Student: The target is a GspH/FimT family pseudopilin from Photobacterium kishitanii: MAALKGLFIATKSEAVMRNKEVYLHTVGLTDTATFTDDWCVIATTEPTANSCTTNNNTLYIVDGHSFTGLNIKRHQDYSTIKIDSMNGHPKFNAGEGVIDWLTFEKESGKAVTMQMHMFGRLYR

The starting nanobody, numbered sequentially along its chain, is: QVQLQESGGGLVQAGGSLRLSCAVSGITVSKHNMYWYRQAPGKQRELVAIIRPGGRTNYADSAKGRFTISRDNTKNTVYLQMDNLKPEDTAVYYCNALRGYRQYWGQGTQVTVSS

Folding the sequences together gives this model.
């Protein structure tokens, strides 16, 4: 959790510092909770990413292999989130001010959801 | 202050073996995911192998059955044993560590496999 919060904060800072939009991607996750560690959250300068393999456009990465024993899903509409250059705010679809970005579940059914807010905050 | 230094590359004939080493400082190799990547001329960098804190390993399809990632926690060193080498294994091999969301890279070691 701390690494994901750190990645989000660092990515916001990169967008503002570069004066250019940057992108948060989830790779290897779907909107169905799945027991997997073969995923990542990757911050890049490109609007698409289909791999957790890093390259020159990669700013930061959180590797799913560091998270074991959990089922994980992402928000169905947000495999990629654009972070604007003005204030480092995520861009959501019209009418959305908050999303349930990532949900982590134990096999017992207990879950933790990381909510992303349009004003650039990430809550649990 | 994290440093990774690869060694053990060189020229080898097809069918041969090499062991790469990655000496690490500033990060404890048993507490973080450690990676080997490679990049052939004109190609994108690709993942080769992962070793996780608990000791579990993962391999790219191109490396399965031929390559073995391991570590020595007392020397804080990660290894890549490469057996049955093929010309297509020719690349610069990179050691990589991930601490939180920040990556750290070695300078790379050249592996050249001749037919």
């Amino acid at each position: 959790m701390a690494a994901l919060k750190g990645l989000f904060i660092a990515t916001k800072s990169e967008a503002v510092m570069r004066n250019k939009e940057v992108y948060l991607h989830t790779v290897g996750l779907t909107d169905t909770a799945t027991f997997t560690d073969d995923w990542c959250v990757i911050a890049t300068t490109e609007p698409t990413a289909n791999s957790c393999t890093t390259n020159n456009n990669t700013l930061y990465i959180v590797d799913g292999h560091s998270f074991t024993g959990l089922n994980i899903k992402r928000h169905q509409d947000y495999s990629t989130i654009k972070i604007d250059s003005m204030n480092g705010h995520p861009k959501f679809n019209a009418g959305e001010g908050v999303i349930d970005w990532l949900t982590f579940e134990k096999e017992s059914g207990k879950a933790v959801t990381m909510q992303m807010h349009m004003f650039g905050r990430l809550y649990r | 202050q994290v440093q990774l230094q690869e060694s053990g590359g060189g020229l080898v004939q097809a069918g041969g073996s090499l062991r790469l080493s990655c000496a690490v400082s500033g990060i404890t190799v048993s507490k973080h995911n450690m990676y080997w990547y490679r990049q052939a001329p004109g190609k994108q960098r690709e993942l080769v192998a992962i070793i996780r804190p608990g000791g579990r390993t993962n391999y790219a399809d191109s490396a399965k059955g031929r390559f073995t990632i391991s570590r020595d926690n007392t020397k804080n060193t990660v290894y890549l044993q490469m057996d049955n080498l093929k010309p297509e294994d020719t690349a610069v091999y990179y050691c990589n560590a991930l601490r939180g969301y920040r990556q750290y890279w070695g300078q790379g070691t050249q592996v050249t496999v001749s037919s």

Tutor: All structures and binding changes here are computed predictions, not measurements.

Student: The nanobody's Asn33, in CDR1, hydrogen-bonds to target Ser66. Its Tyr101, in CDR3, packs against target Gly6, Leu7, Ala10 and Tyr60 and pairs backbones with Ile61. What's the predicted effect of Asn33Ser + Tyr101His?

Tutor: Negative. No reliable pose emerges. Both side chains shrink, and histidine may suit that nonpolar patch less, but either could be responsible.

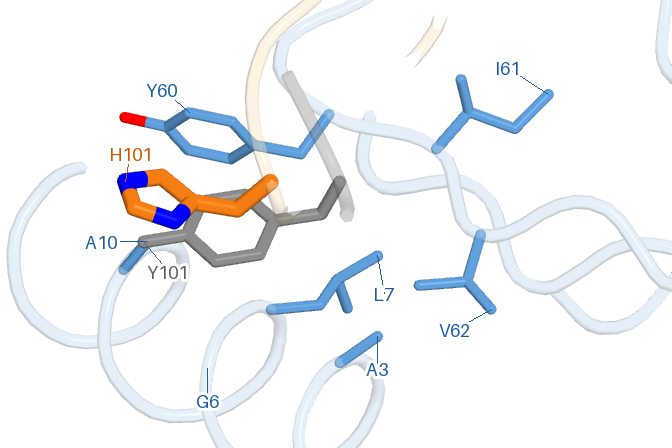
Tyr101His overlaid on the parent's pose near target Leu7 and Tyr60, with the old side chain gray, the new orange and target residues blue. Here and below, any dashes link polar atoms that lie close in one sampled model; the description keeps to bonds found in a majority of the models.

Student: Tyr35, in CDR1, hydrogen-bonds to target Asp63, and Ile50, in CDR2, grazes target His65. Is Tyr35Lys + Ile50Thr favourable or unfavourable?

Tutor: Unfavourable, by prediction. The placement is uncertain, so contacts cannot tell us why.

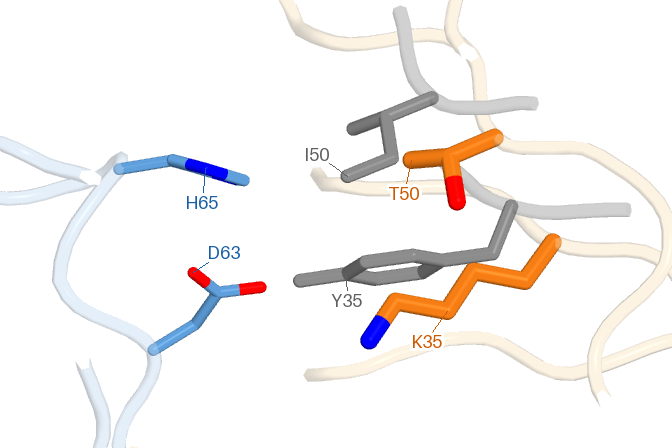
Tyr35Lys + Ile50Thr with target Asp63 and His65.

Student: Suppose Tyr101Leu alone replaces the ring lying against target Leu7 and Tyr60. What happens to binding?

Tutor: It would probably weaken, and the model finds no convincing pose. Hydrophobicity alone seems insufficient; a flat ring may matter.

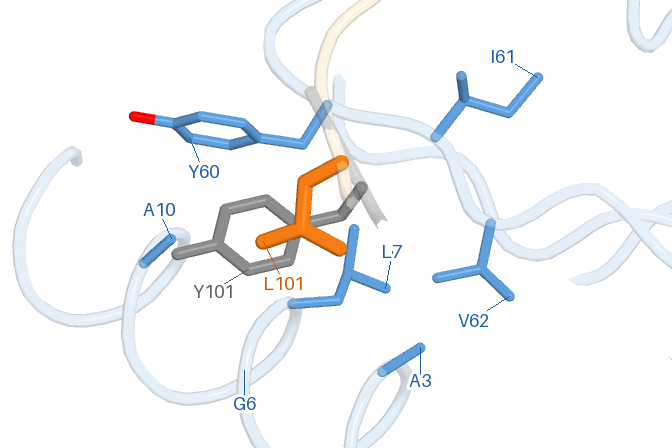
Tyr101Leu with target Gly6, Leu7 and Tyr60.

Student: Arg52, in CDR2, forms a salt bridge with target Asp37 and touches His65. Leu98, in CDR3, rests on target Ile61 and Asp63. Is Arg52Ser + Leu98Pro bad news?

Tutor: Yes, predicted binding suffers, and docking is unreliable. Serine cannot form that salt bridge, and proline may distort the loop.

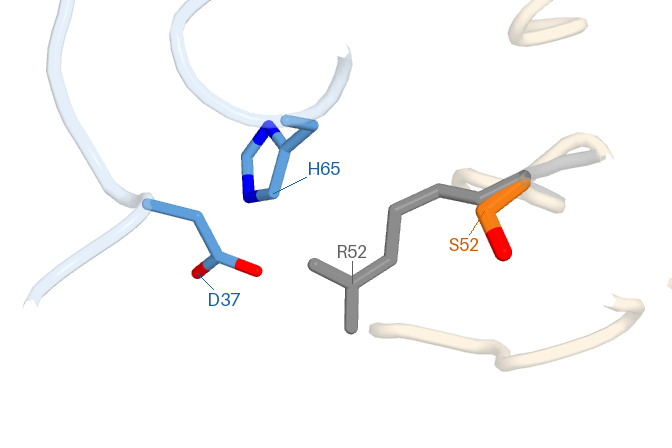
Arg52Ser overlaid on the parent's pose near target Asp37 and His65.

Student: What's the effect of Tyr101Arg, at the ring that covers target Gly6 and Leu7?

Tutor: Negative in the prediction, with no dependable pose. A flexible, charged chain probably fits this nonpolar surface poorly.

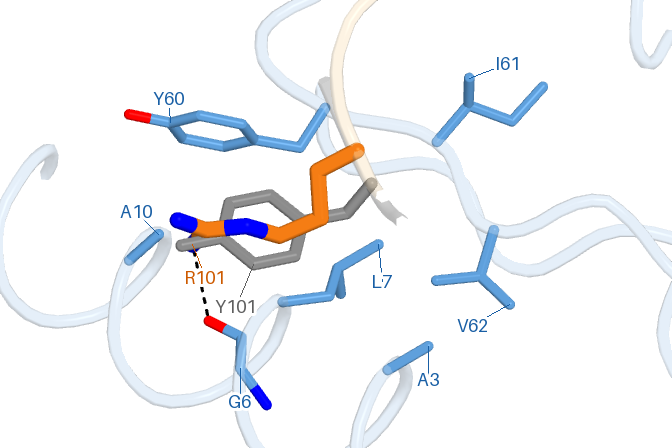
Tyr101Arg with target Gly6, Leu7 and Tyr60.

Student: Tyr35 and Arg52 engage target Asp63 and Asp37, respectively. Is Tyr35Phe + Arg52His favourable?

Tutor: It is predicted to be unfavourable, and the placement is doubtful. Losing a hydroxyl and most of a positive charge could leave both aspartates without partners.

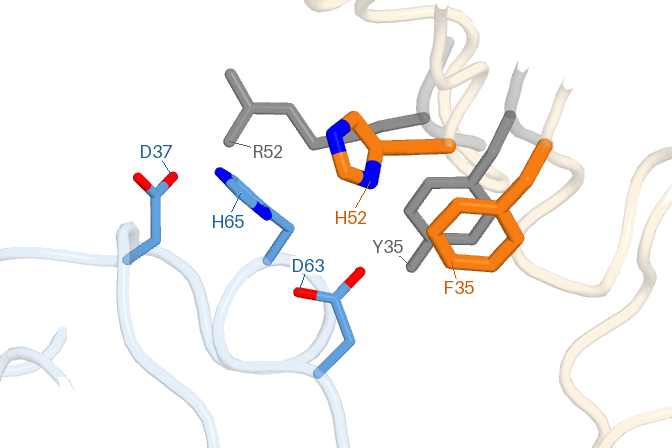
Tyr35Phe + Arg52His with target Asp37, Asp63 and His65.

Student: Arg56, in CDR2, also bridges to target Asp37, while Tyr101 lies against target Leu7. Suppose we introduce Arg56Met + Tyr101Phe?

Tutor: Binding would probably weaken. Without a trustworthy pose, the lost charge and lost hydroxyl cannot be weighed separately. The starting nanobody remains the parent sequence.

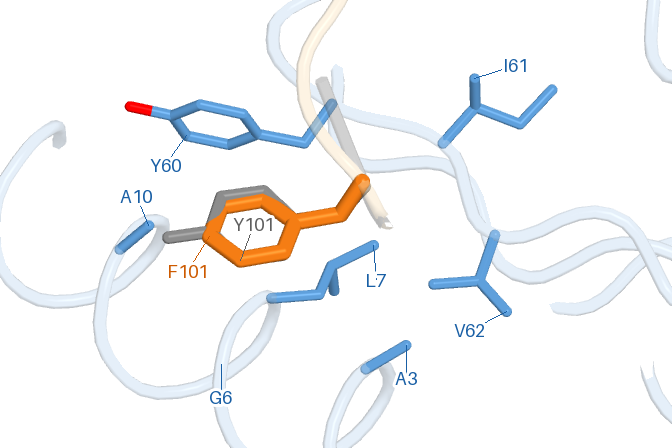
Tyr101Phe with target Gly6, Leu7 and Tyr60.

Student: Gln103, in CDR3, hydrogen-bonds to target Thr54 and touches both it and Ile61. Arg56 has its bridge to target Asp37. Is Arg56Ser + Gln103Tyr bad news?

Tutor: No, good news: predicted binding rises, and this becomes the parent sequence. Ser56 makes no lasting contact, while Tyr103 packs against target Ile61 and hydrogen-bonds to Asp63.

The pose shifts. Arg52 trades packing on target His65 for a hydrogen bond to its backbone. Tyr101 leaves target Ala10 to touch Ala3 and bond to its backbone, and Leu98 loses target Ile61. Tyrosine's ring and hydroxyl plausibly suit the mixed surface, though neither mutation is isolated.

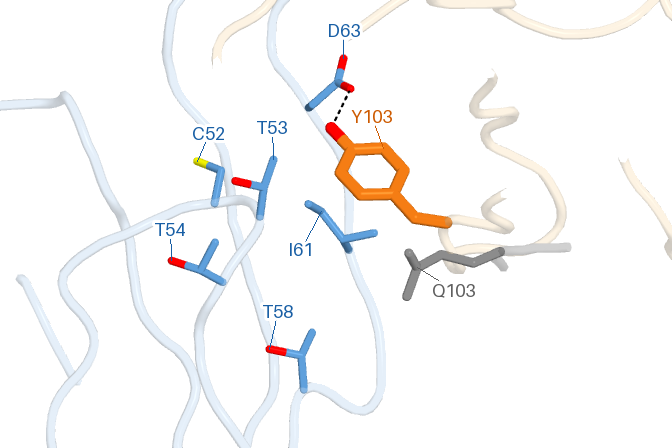
Gln103Tyr with target Thr54, Ile61 and Asp63.

Student: Gly100, in CDR3, has no stable target contact, and Tyr103 now meets target Ile61 and Asp63. What's the effect of Gly100Asn + Tyr103Pro?

Tutor: Strongly negative, the model predicts, with no credible pose. Proline removes the ring and hydroxyl, and either mutation might reshape the loop.

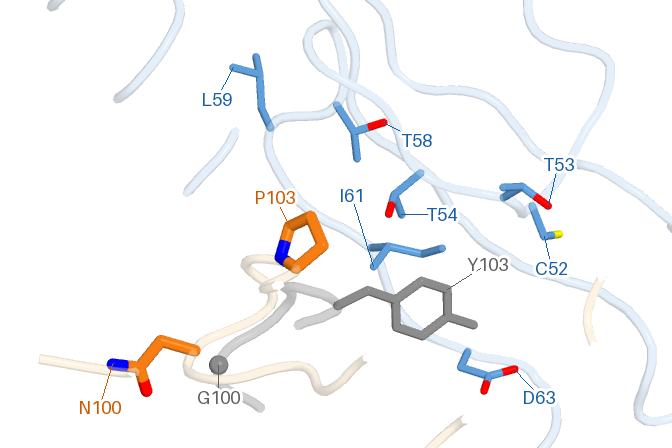
Gly100Asn + Tyr103Pro with target Leu59, Ile61 and Asp63.

Student: Tyr35 bonds to target Asp63, and Arg102, in CDR3, only brushes target Leu59 and Ile61. Favourable or unfavourable: Tyr35Asp + Arg102Phe?

Tutor: Very unfavourable in the prediction, and the docking is uncertain. Asp35 could repel target Asp63, although Phe102 may contribute.

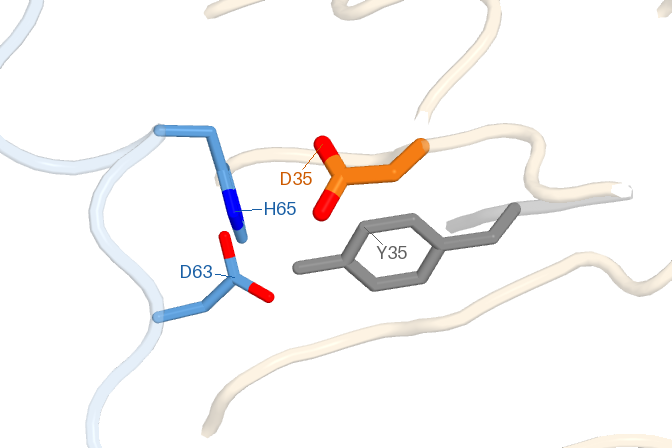
Tyr35Asp with target Asp63 and His65.

Student: Arg52 holds target Asp37 and the His65 backbone, while Tyr103 holds target Ile61 and Asp63. What would Arg52Thr + Tyr103Gln do?

Tutor: Binding would probably weaken sharply; no pose is convincing. With Arg56 already gone, this removes the remaining arginine partner of target Asp37, along with the ring at 103.

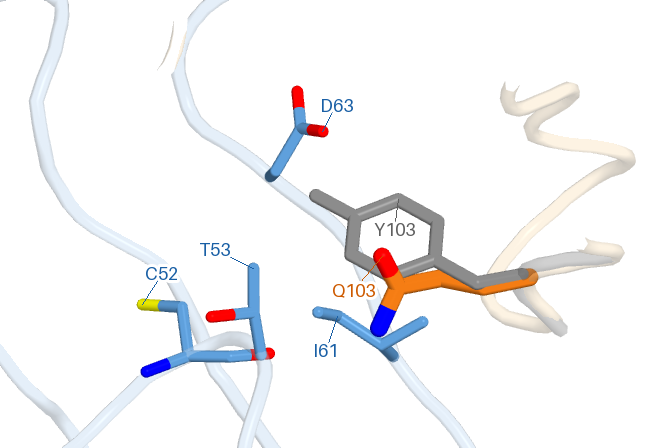
Tyr103Gln overlaid on the parent's pose near target Ile61 and Asp63.

Student: Is Tyr35Lys by itself bad news, given tyrosine's hydrogen bond to target Asp63?

Tutor: No, predicted binding rises, and the mutation joins the parent sequence. Lys35 forms a salt bridge with target Asp63 and both hydrogen-bonds to and packs against His65. Tyr103 also gains packing on target Asp63. The complementary charge likely helps. Lysine's earlier loss could reflect the accompanying Ile50Thr or the different parent.

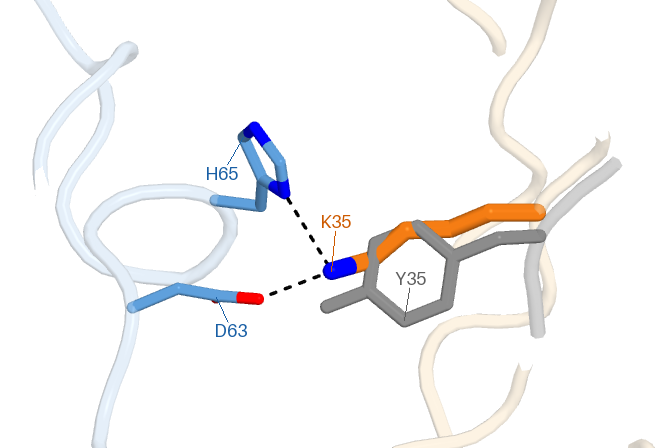
Tyr35Lys with target Asp63 and His65.

Student: Tyr101 now touches target Ala3, Gly6, Leu7, Tyr60 and Val62, with hydrogen bonds to the Ala3 and Ile61 backbones. Tyr103 covers target Ile61 and Asp63. What's the effect of Tyr101Phe + Tyr103Asn?

Tutor: Strongly negative, by prediction, with no reliable placement. Phenylalanine keeps a ring at 101, whereas short asparagine may fail to span the contacts of Tyr103.

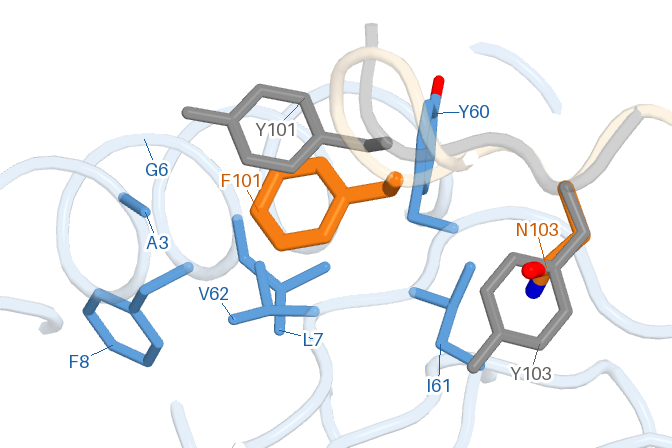
Tyr101Phe + Tyr103Asn overlaid on the parent's pose near target Leu7, Tyr60 and Ile61.

Student: With Tyr101 against the target's helix and Tyr103 bonded to target Asp63, is Tyr101Val + Tyr103Phe favourable?

Tutor: It is predicted to be very unfavourable, and the pose is doubtful. Valine covers less surface, and phenylalanine lacks a hydroxyl for target Asp63. Either might explain it.

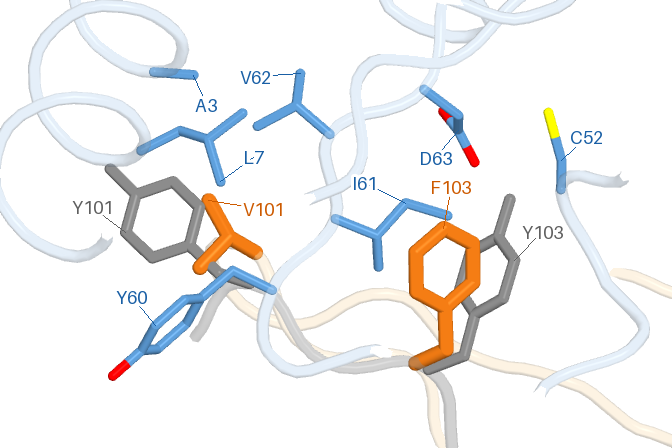
Tyr101Val + Tyr103Phe overlaid on the parent's pose near target Leu7, Ile61 and Asp63.

Student: Asn58, in CDR2, makes no consistent contact, and Tyr101 packs against the target's helix and bonds to its Ala3 backbone. Suppose we introduce Asn58Arg + Tyr101Phe?

Tutor: Binding would likely improve, and both mutations enter the parent sequence. Arg58 forms salt bridges with target Asp37 and Asp38. Phe101 loses the bond to target Ala3 but retains its packing and the backbone pairing with target Ile61. The new bridges are a plausible cause, though neither mutation appears alone. The hydroxyl at 101 seems dispensable here.

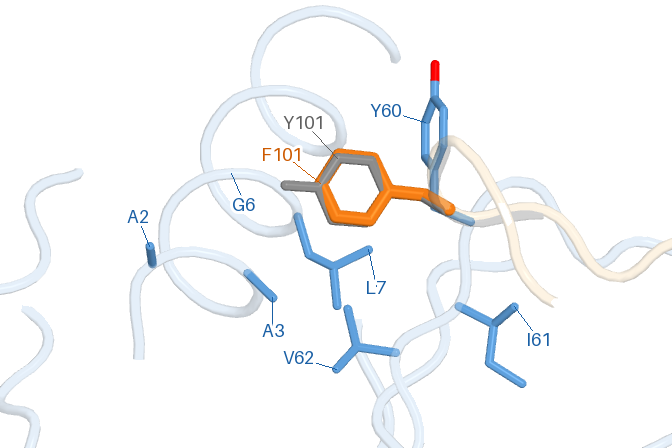
Tyr101Phe with target Ala3, Leu7, Tyr60 and Val62.

Student: Asn33 still hydrogen-bonds to target Ser66. Is Asn33Pro bad news?

Tutor: Yes, predicted binding suffers badly. Pro33 touches target Ser66 without the hydrogen bond. Tyr103 gains contact with target Thr54, but framework residues Tyr37 and Trp105 lose target Thr53. Proline may both remove a polar anchor and disturb how the nanobody sits.

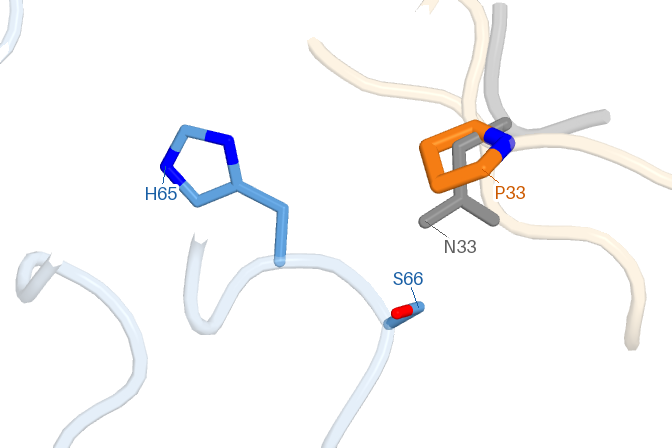
Asn33Pro with target His65 and Ser66.

Student: And what's the effect of Asn33Asp, at that same hydrogen bond to target Ser66?

Tutor: Negative in the prediction. The bond disappears, and Asp33 sits near target Asp63. Despite the similar shape, like charges probably repel.

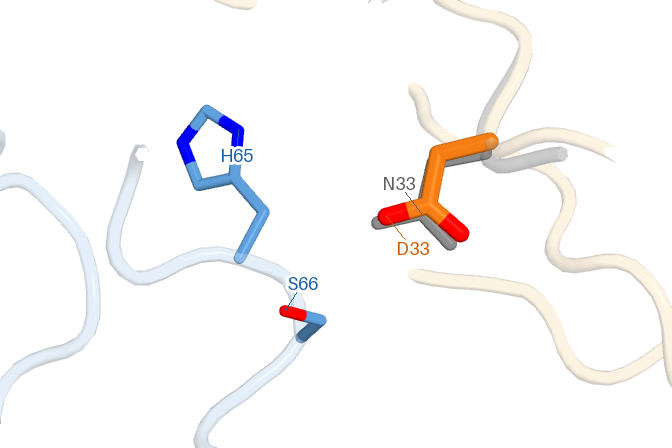
Asn33Asp with target His65 and Ser66.

Student: Which design comes out best overall?

Tutor: The one carrying Tyr35Lys + Arg56Ser + Asn58Arg + Tyr101Phe + Gln103Tyr. Its predicted binding is far better than the start's, and its interface is modelled with confidence.

Its sequence is: QVQLQESGGGLVQAGGSLRLSCAVSGITVSKHNMKWYRQAPGKQRELVAIIRPGGSTRYADSAKGRFTISRDNTKNTVYLQMDNLKPEDTAVYYCNALRGFRYYWGQGTQVTVSS

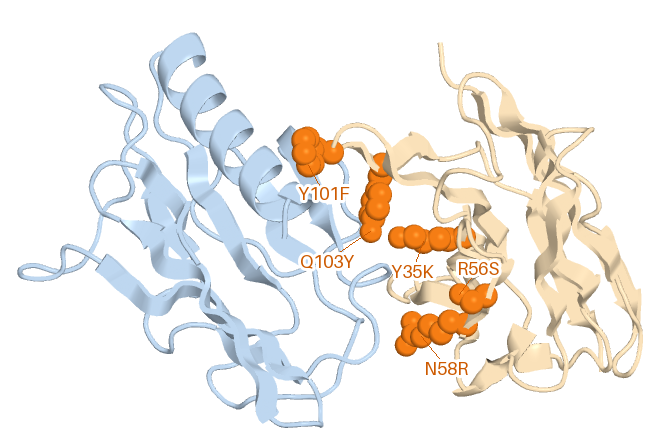
The final complex, with the target pale blue, the nanobody pale orange and side chains that differ from the start as orange spheres.

Student: What does this target want from a binder?

Tutor: The predictions favour positive charges facing its acidic residues: Lys35 at target Asp63, Arg52 at target Asp37, and Arg58 at target Asp37 and Asp38. They favour neutral Asn33 bonding to target Ser66.

In CDR3, they favour phenylalanine or tyrosine at 101, between the target's helix and strand, and tyrosine at 103, reaching target Ile61 and Asp63. Supporting packing comes from Leu47 and Ile50 on target His65, Leu98 on target Ile61, and Tyr37 and Trp105 on target Thr53.

They argue against negative charge near target Asp63, proline at 33, and leucine or arginine at 101. Replacing Arg52 or Tyr103 also looks risky, though that evidence comes only from paired mutations.